# Recognizing the strands and loops of a DUF4183 domain

The site on this DUF4183 domain-containing protein from Bacillaceae poses a problem of mixed chemistry. Its strands and loops set hydrophobic side chains beside polar ones and exposed backbone, so a binder must cover the greasy patches without stranding hydrogen-bonding groups.

Target sequence: MNNNFCYCPPVPPTPPPPSNVLKAETSQYTAISDGVKTVYTNQDKVPEYSTSDILNPNDVSYINLFINGILQPATIYNVQPGSLQLLVDQSDIPRNGVPIILQFIKILSN

Starting design, a 78-residue minibinder: HSRSSLFFFSEKEMRAFAKDKAKMLARHLKREGLTSEEELEQAARIVAQDFVSTLPDFGLDEEEVYQMFLEFLREFLS

All structures and binding effects here are computed, not measured. Each mutant is made from the running best and compared with it. Residues belong to the binder unless assigned to the target.

## The second helix and its hydrophobic partners

In p.Glu39Thr/p.Val47Glu, the original residues rest on target Leu22 and Tyr62, respectively. The modelled interface is likely far worse than that of the running best. No reliable pose emerges, perhaps because a carboxylate is costly to bury against an aromatic ring.

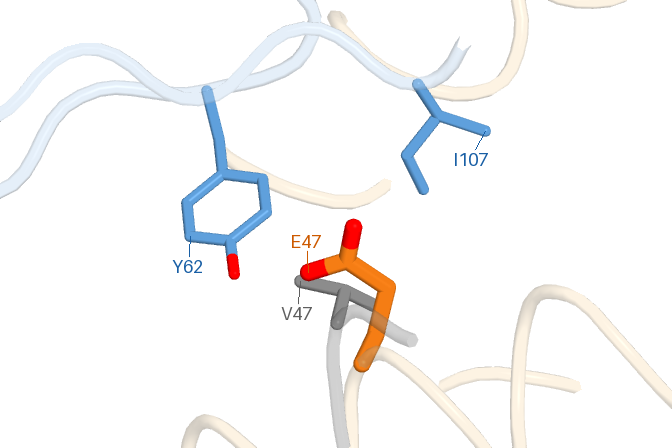
Position 47 in p.Val47Glu near target Tyr62 and Ile107, with the old side chain gray, the new one orange and target residues blue. Throughout, dashed lines are the polar contacts of just the one model drawn; the text counts only contacts that most of the models share.

The mutant p.Glu38Gly/p.Ile46Thr replaces side chains lying against target Val21 and Ile107. It is a large setback for predicted binding. The binder cannot be placed with confidence; glycine may loosen the helix, and threonine offers less hydrophobic surface.

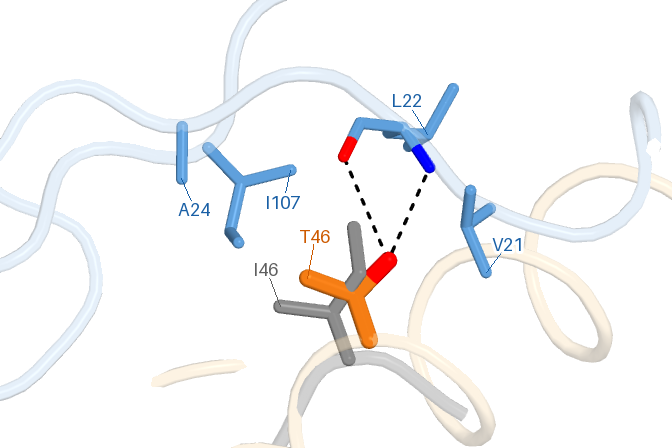
The p.Ile46Thr substitution with target Val21, Leu22, Ala24 and Ile107.

With p.Phe7Val/p.Ala43Phe, Phe7 starts on target Ile70, while Ala43 grazes target Leu22 and Ile107. This variant is expected to be much the weaker binder. Val7 finds no lasting partner. Phe43 meets both of alanine's neighbours, but the pose shifts and Leu25 loses its backbone hydrogen bond to target Ser61, suggesting that the ring acts as a wedge.

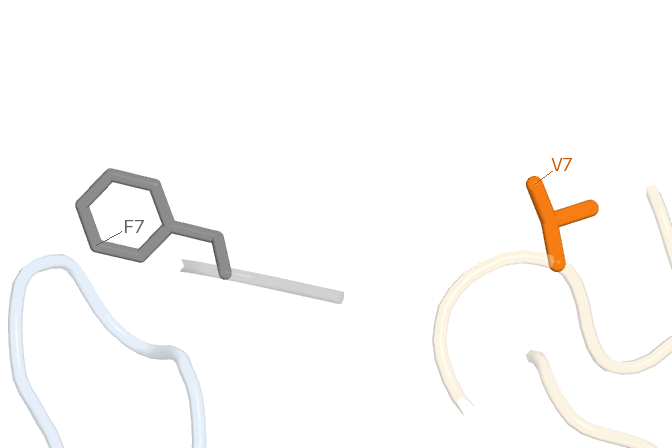
The p.Phe7Val substitution, with the old binder laid onto the new pose and no target residue close enough to draw.

## The N-terminal loop and the polar contacts

In p.Phe9Trp/p.Gln42Met, Phe9 initially touches target Pro73, and Gln42 lies along target residues 19–22, hydrogen-bonding to the backbone of Val21 and Leu22 there. The computed interface is likely worse. Trp9 adds contact with target Gln72, but Met42 keeps only packing, so the lost backbone bonds are a plausible cost.

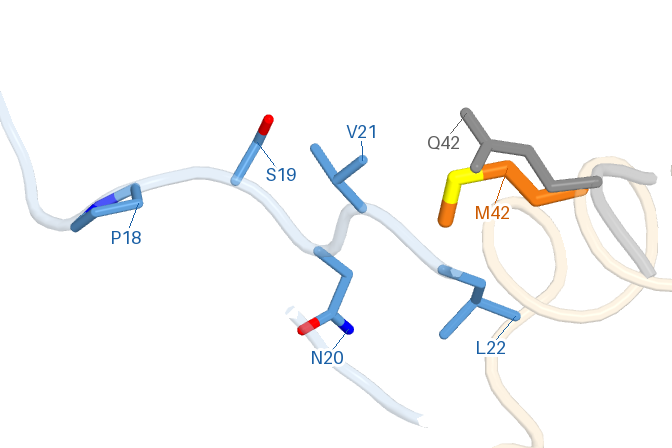
The p.Gln42Met substitution beside target Pro18 through Leu22.

The pair p.Phe9Leu/p.Asp50Met changes the same ring on target Pro73, along with an aspartate hydrogen-bonded to target Tyr62 and Asn64. It sets predicted binding back. Leu9 has no steady contact, and Met50 lies against target Tyr62 and Ile105, which apparently does not repay the missing bonds.

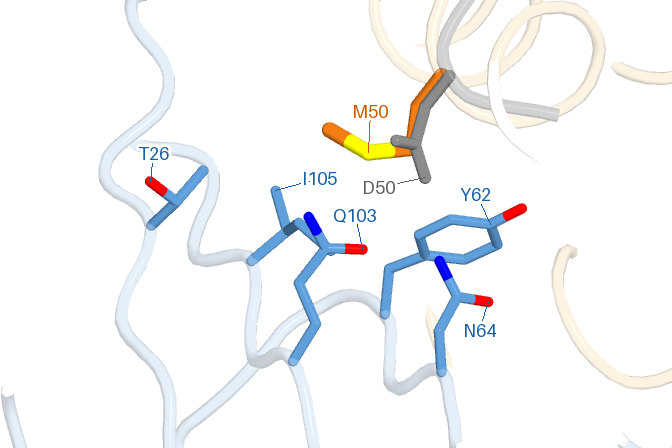
The p.Asp50Met substitution with target Tyr62, Asn64 and Ile105.

The mutant p.Met24Glu/p.Asp50Tyr alters that aspartate and a methionine spanning target Pro57, Ser61, Tyr62 and Ile63. It is modelled as a far weaker binder. Glu24 bonds to the backbone of target Ile63 but covers less, and Tyr50 moves to target Ala24, Thr26 and Ile105. Neither Tyr50 nor Lys21 bonds to target Asn64, which may be left unsatisfied.

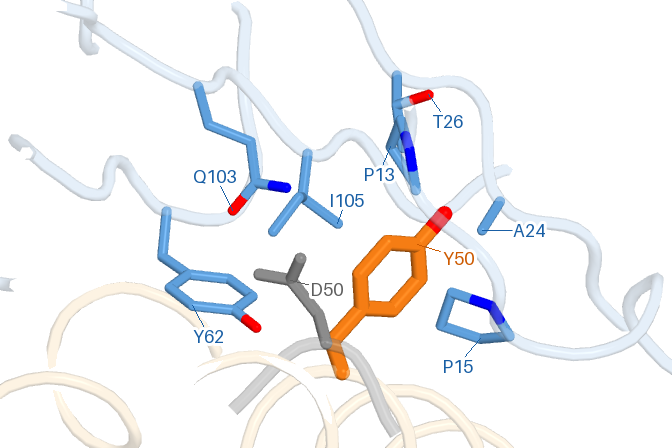
The p.Asp50Tyr substitution with target Ala24, Thr26, Tyr62 and Ile105.

In p.Arg3Phe/p.Asp50Thr, Arg3 only brushes target Ser91 and Asp92, whereas Asp50 holds its two hydrogen bonds. The predicted interface is likely much poorer. Phe3 settles nowhere and Thr50 scarcely reaches target Tyr62, again pointing to the loss of aspartate.

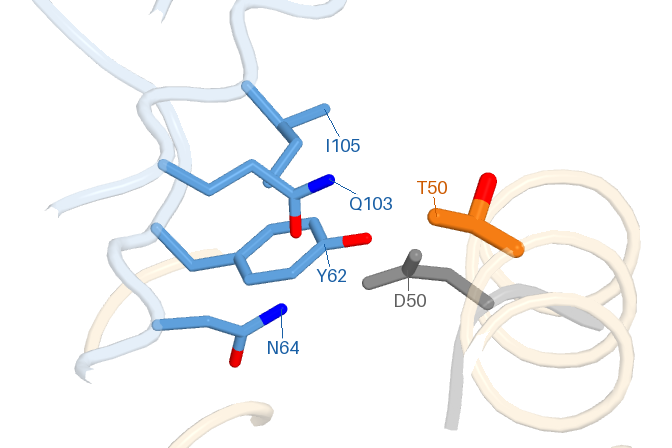
The p.Asp50Thr substitution with target Tyr62 and Asn64.

The pair p.Phe9Tyr/p.Thr54Ser changes residues resting on target Pro73 and Phe66. It improves predicted binding and becomes the running best. Tyr9 hydrogen-bonds to the backbone of target Leu71, while Ser54 stays on target Phe66. The added hydroxyl may anchor the loop, although the two substitutions are not tested apart.

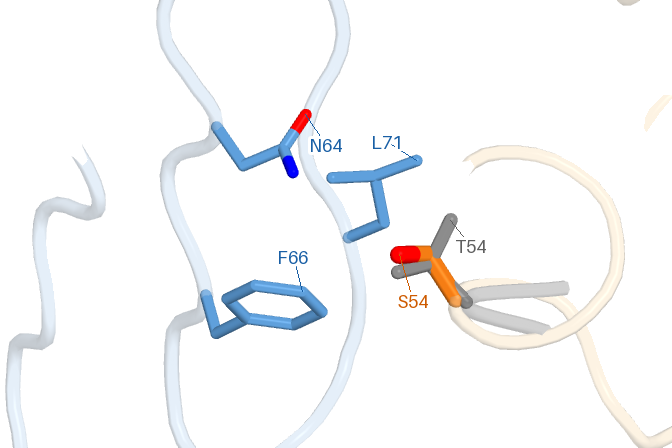
The p.Thr54Ser substitution with target Asn64, Phe66 and Leu71.

## Both helices along the target's central strand

In p.Lys21Glu/p.Glu38Gln, Lys21 starts out bonded to target Asn64 and the backbone of target Ile63, and Glu38 touches target Val21. This variant is expected to bind far more weakly. Gln38 bonds to target Ser19, but Glu21 hardly meets the strand. A carboxylate cannot replace lysine as a hydrogen-bond donor, which probably explains much of the loss.

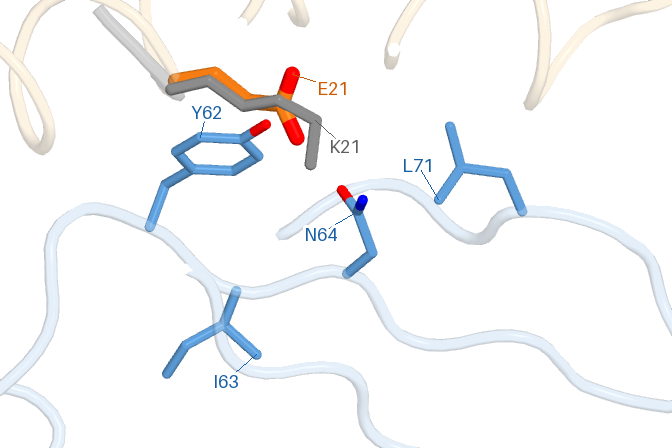
The p.Lys21Glu substitution with target Tyr62, Ile63 and Asn64.

The mutant p.Asp20Glu/p.Ala43Asn replaces an aspartate on target Ala74 and the alanine near target Leu22 and Ile107. Its modelled interface is likely far worse. There is no dependable pose to inspect, but both replacements tried at position 43 are larger than alanine, hinting at limited room.

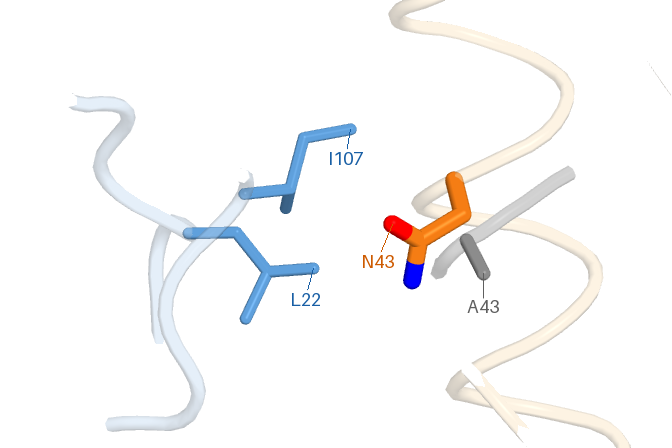
The p.Ala43Asn substitution with target Leu22 and Ile107.

With p.Phe7Gly/p.Met24His, the outgoing residues contact target Ile70 and target Pro57, Tyr62 and Ile63, respectively. The change is about neutral for predicted binding and is not kept. Gly7 makes almost no contact, while His24 bonds to the backbone of target Pro57 and Val60. Either Phe7 matters little or the new bonds offset its removal.

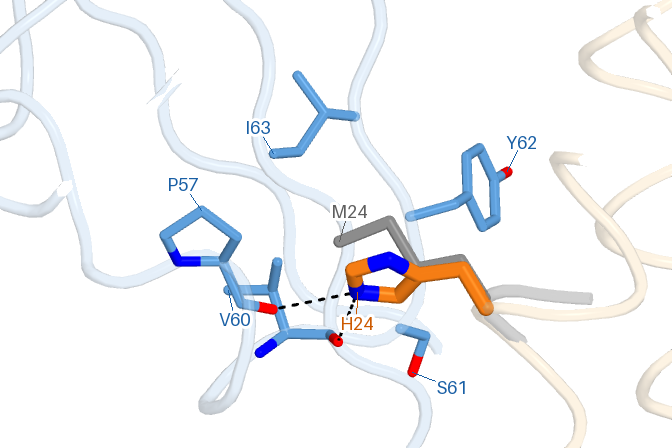
The p.Met24His substitution with target Pro57 and Val60 through Ile63.

The pair p.Gln42Val/p.Asp50Leu removes a glutamine now bonded to the backbone of target Ser19 and the aspartate bonded to target Tyr62 and Asn64. The result is computed to be the weaker binder. Val42 touches target Val21 and Leu22, Leu50 touches target Pro15 and Ile105, and Tyr9 loses its bond. Packing again seems a poor exchange for polar pairing.

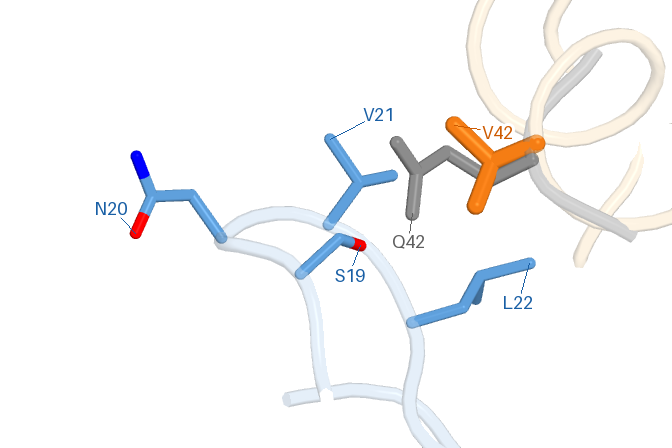
The p.Gln42Val substitution beside target Ser19 through Leu22.

In p.Tyr9Trp/p.Asp50Asn, Tyr9 begins bonded to the backbone of target Leu71, and Asp50 to its usual partners. The predicted interface is likely worse. Trp9 only skims target Leu71, yet Asn50 keeps both bonds and adds one to target Gln103. The cost may lie in the missing tyrosine hydroxyl, the missing charge, or both.

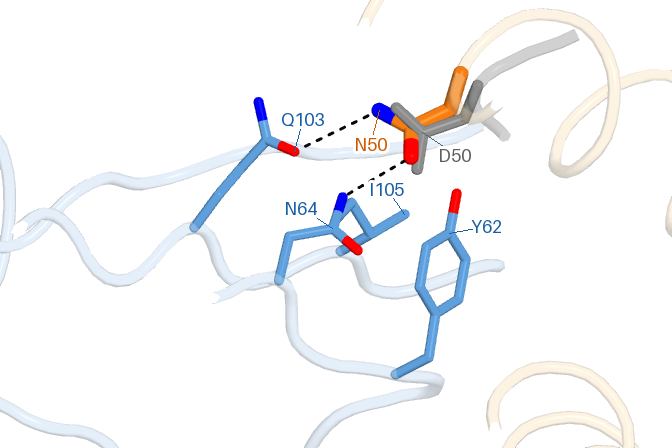
The p.Asp50Asn substitution with target Tyr62, Asn64 and Gln103.

## The first helix and the flanking loops

The mutant p.Phe17Met/p.His28Phe changes a ring on target Leu71, Gln72 and Pro73, and a histidine that touches target Val60 and bonds to target Ser61. It is an improvement for modelled binding and becomes the running best. Met17 retains the same partners. Phe28 gives up the bond but spans target Val60, Ser61, Lys106 and Ile107, while Glu39 and Gln42 gain bonds to target Asn20. Broader packing may help, though neither substitution can be credited alone.

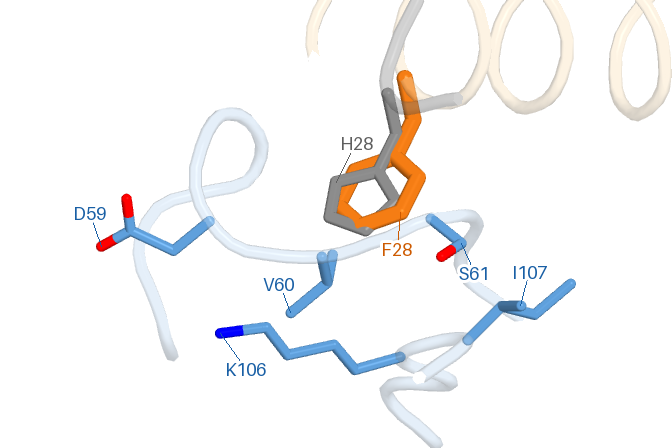
The p.His28Phe substitution with target Val60, Ser61, Lys106 and Ile107.

The pair p.Tyr9Val/p.Met17Lys replaces two residues that both contact target Leu71 and Pro73. This variant is predicted to bind more weakly. Val9 loses steady contact, Lys17 keeps only target Pro73, and Phe51 and Ser54 leave target Leu71. Uncovering that leucine is a likely cause.

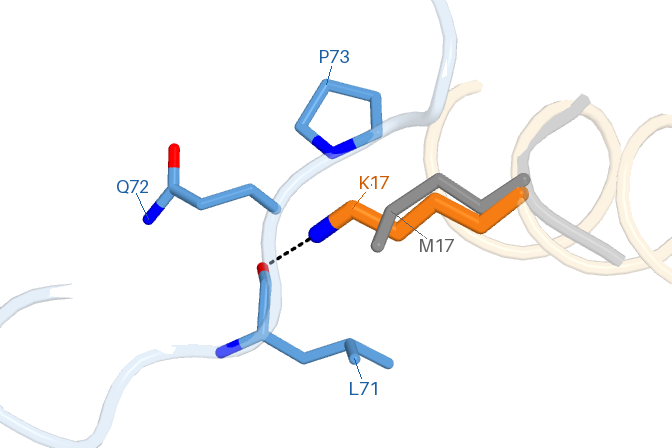
The p.Met17Lys substitution with target Leu71, Gln72 and Pro73.

In p.His1Asn/p.Val47Ile, His1 has no regular partner and Val47 sits on target Tyr62. The computed interface is likely about equal, so the running best stands. Asn1 skirts target residues 91–95, and Ile47 remains on the tyrosine, which seems to accept either branched hydrocarbon.

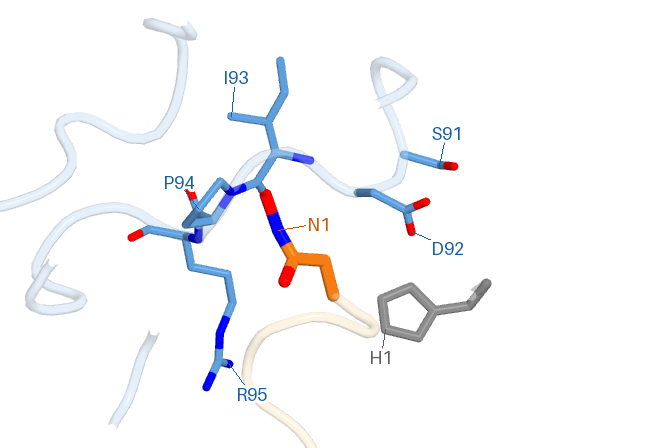
The p.His1Asn substitution near target Ser91 through Arg95, with the old binder laid onto the new pose.

With p.Leu6Phe/p.Leu34Ile, Leu6 starts without a stable contact and Leu34 rests on target Leu22. The change is roughly neutral for predicted binding and is not retained. Phe6 just grazes target Ile70, and Ile34 keeps target Leu22 while adding target Ser109, contacts that appear too peripheral to matter.

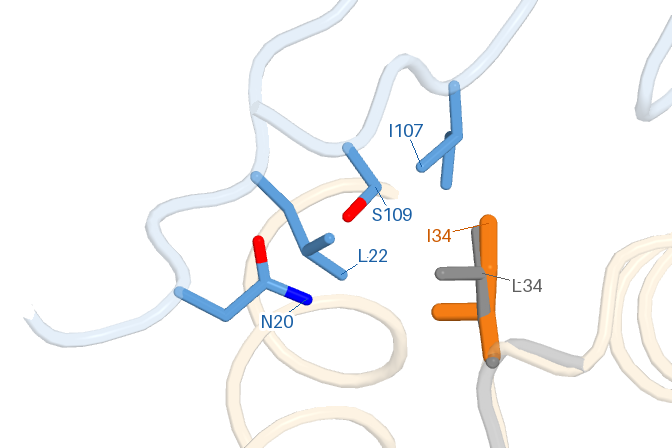
The p.Leu34Ile substitution with target Leu22 and Ser109.

## What the site asks of a binder

The best design overall carries p.Phe9Tyr/p.Phe17Met/p.His28Phe/p.Thr54Ser. Its interface is modelled with confidence, and its predicted binding is far better than that of the start.

Final sequence: HSRSSLFFYSEKEMRAMAKDKAKMLARFLKREGLTSEEELEQAARIVAQDFVSSLPDFGLDEEEVYQMFLEFLREFLS

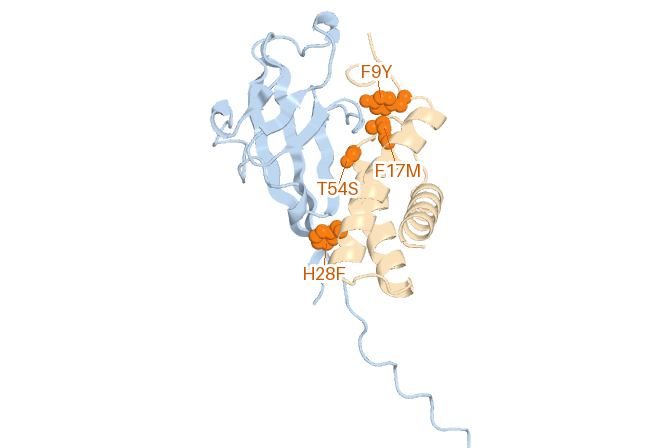
The final complex, with the target pale blue, the binder pale orange and side chains that differ from the start as orange spheres.

Because every substitution comes paired, individual preferences are inferences. The predictions favor a polar core, with Lys21 and Asp50 bonding to the target's Tyr62–Asn64 strand, and an amide at position 42 to meet the target backbone around Asn20 and Leu22.

Around this core they favor hydrophobic cover: Phe28 and Ile46 at target Ile107, valine or isoleucine at 47 on target Tyr62, and Met17 with the hydrogen-bonding Tyr9 at target Leu71 and Pro73. Small residues suit positions 43 and 54, position 24 appears to accept methionine or histidine, and the first few residues seem to contribute little.

The predictions argue against glutamate at 21, 24 or 47, lysine at 17, anything larger than alanine at 43, and trading the hydrogen bonds of positions 9, 42 and 50 for packing alone.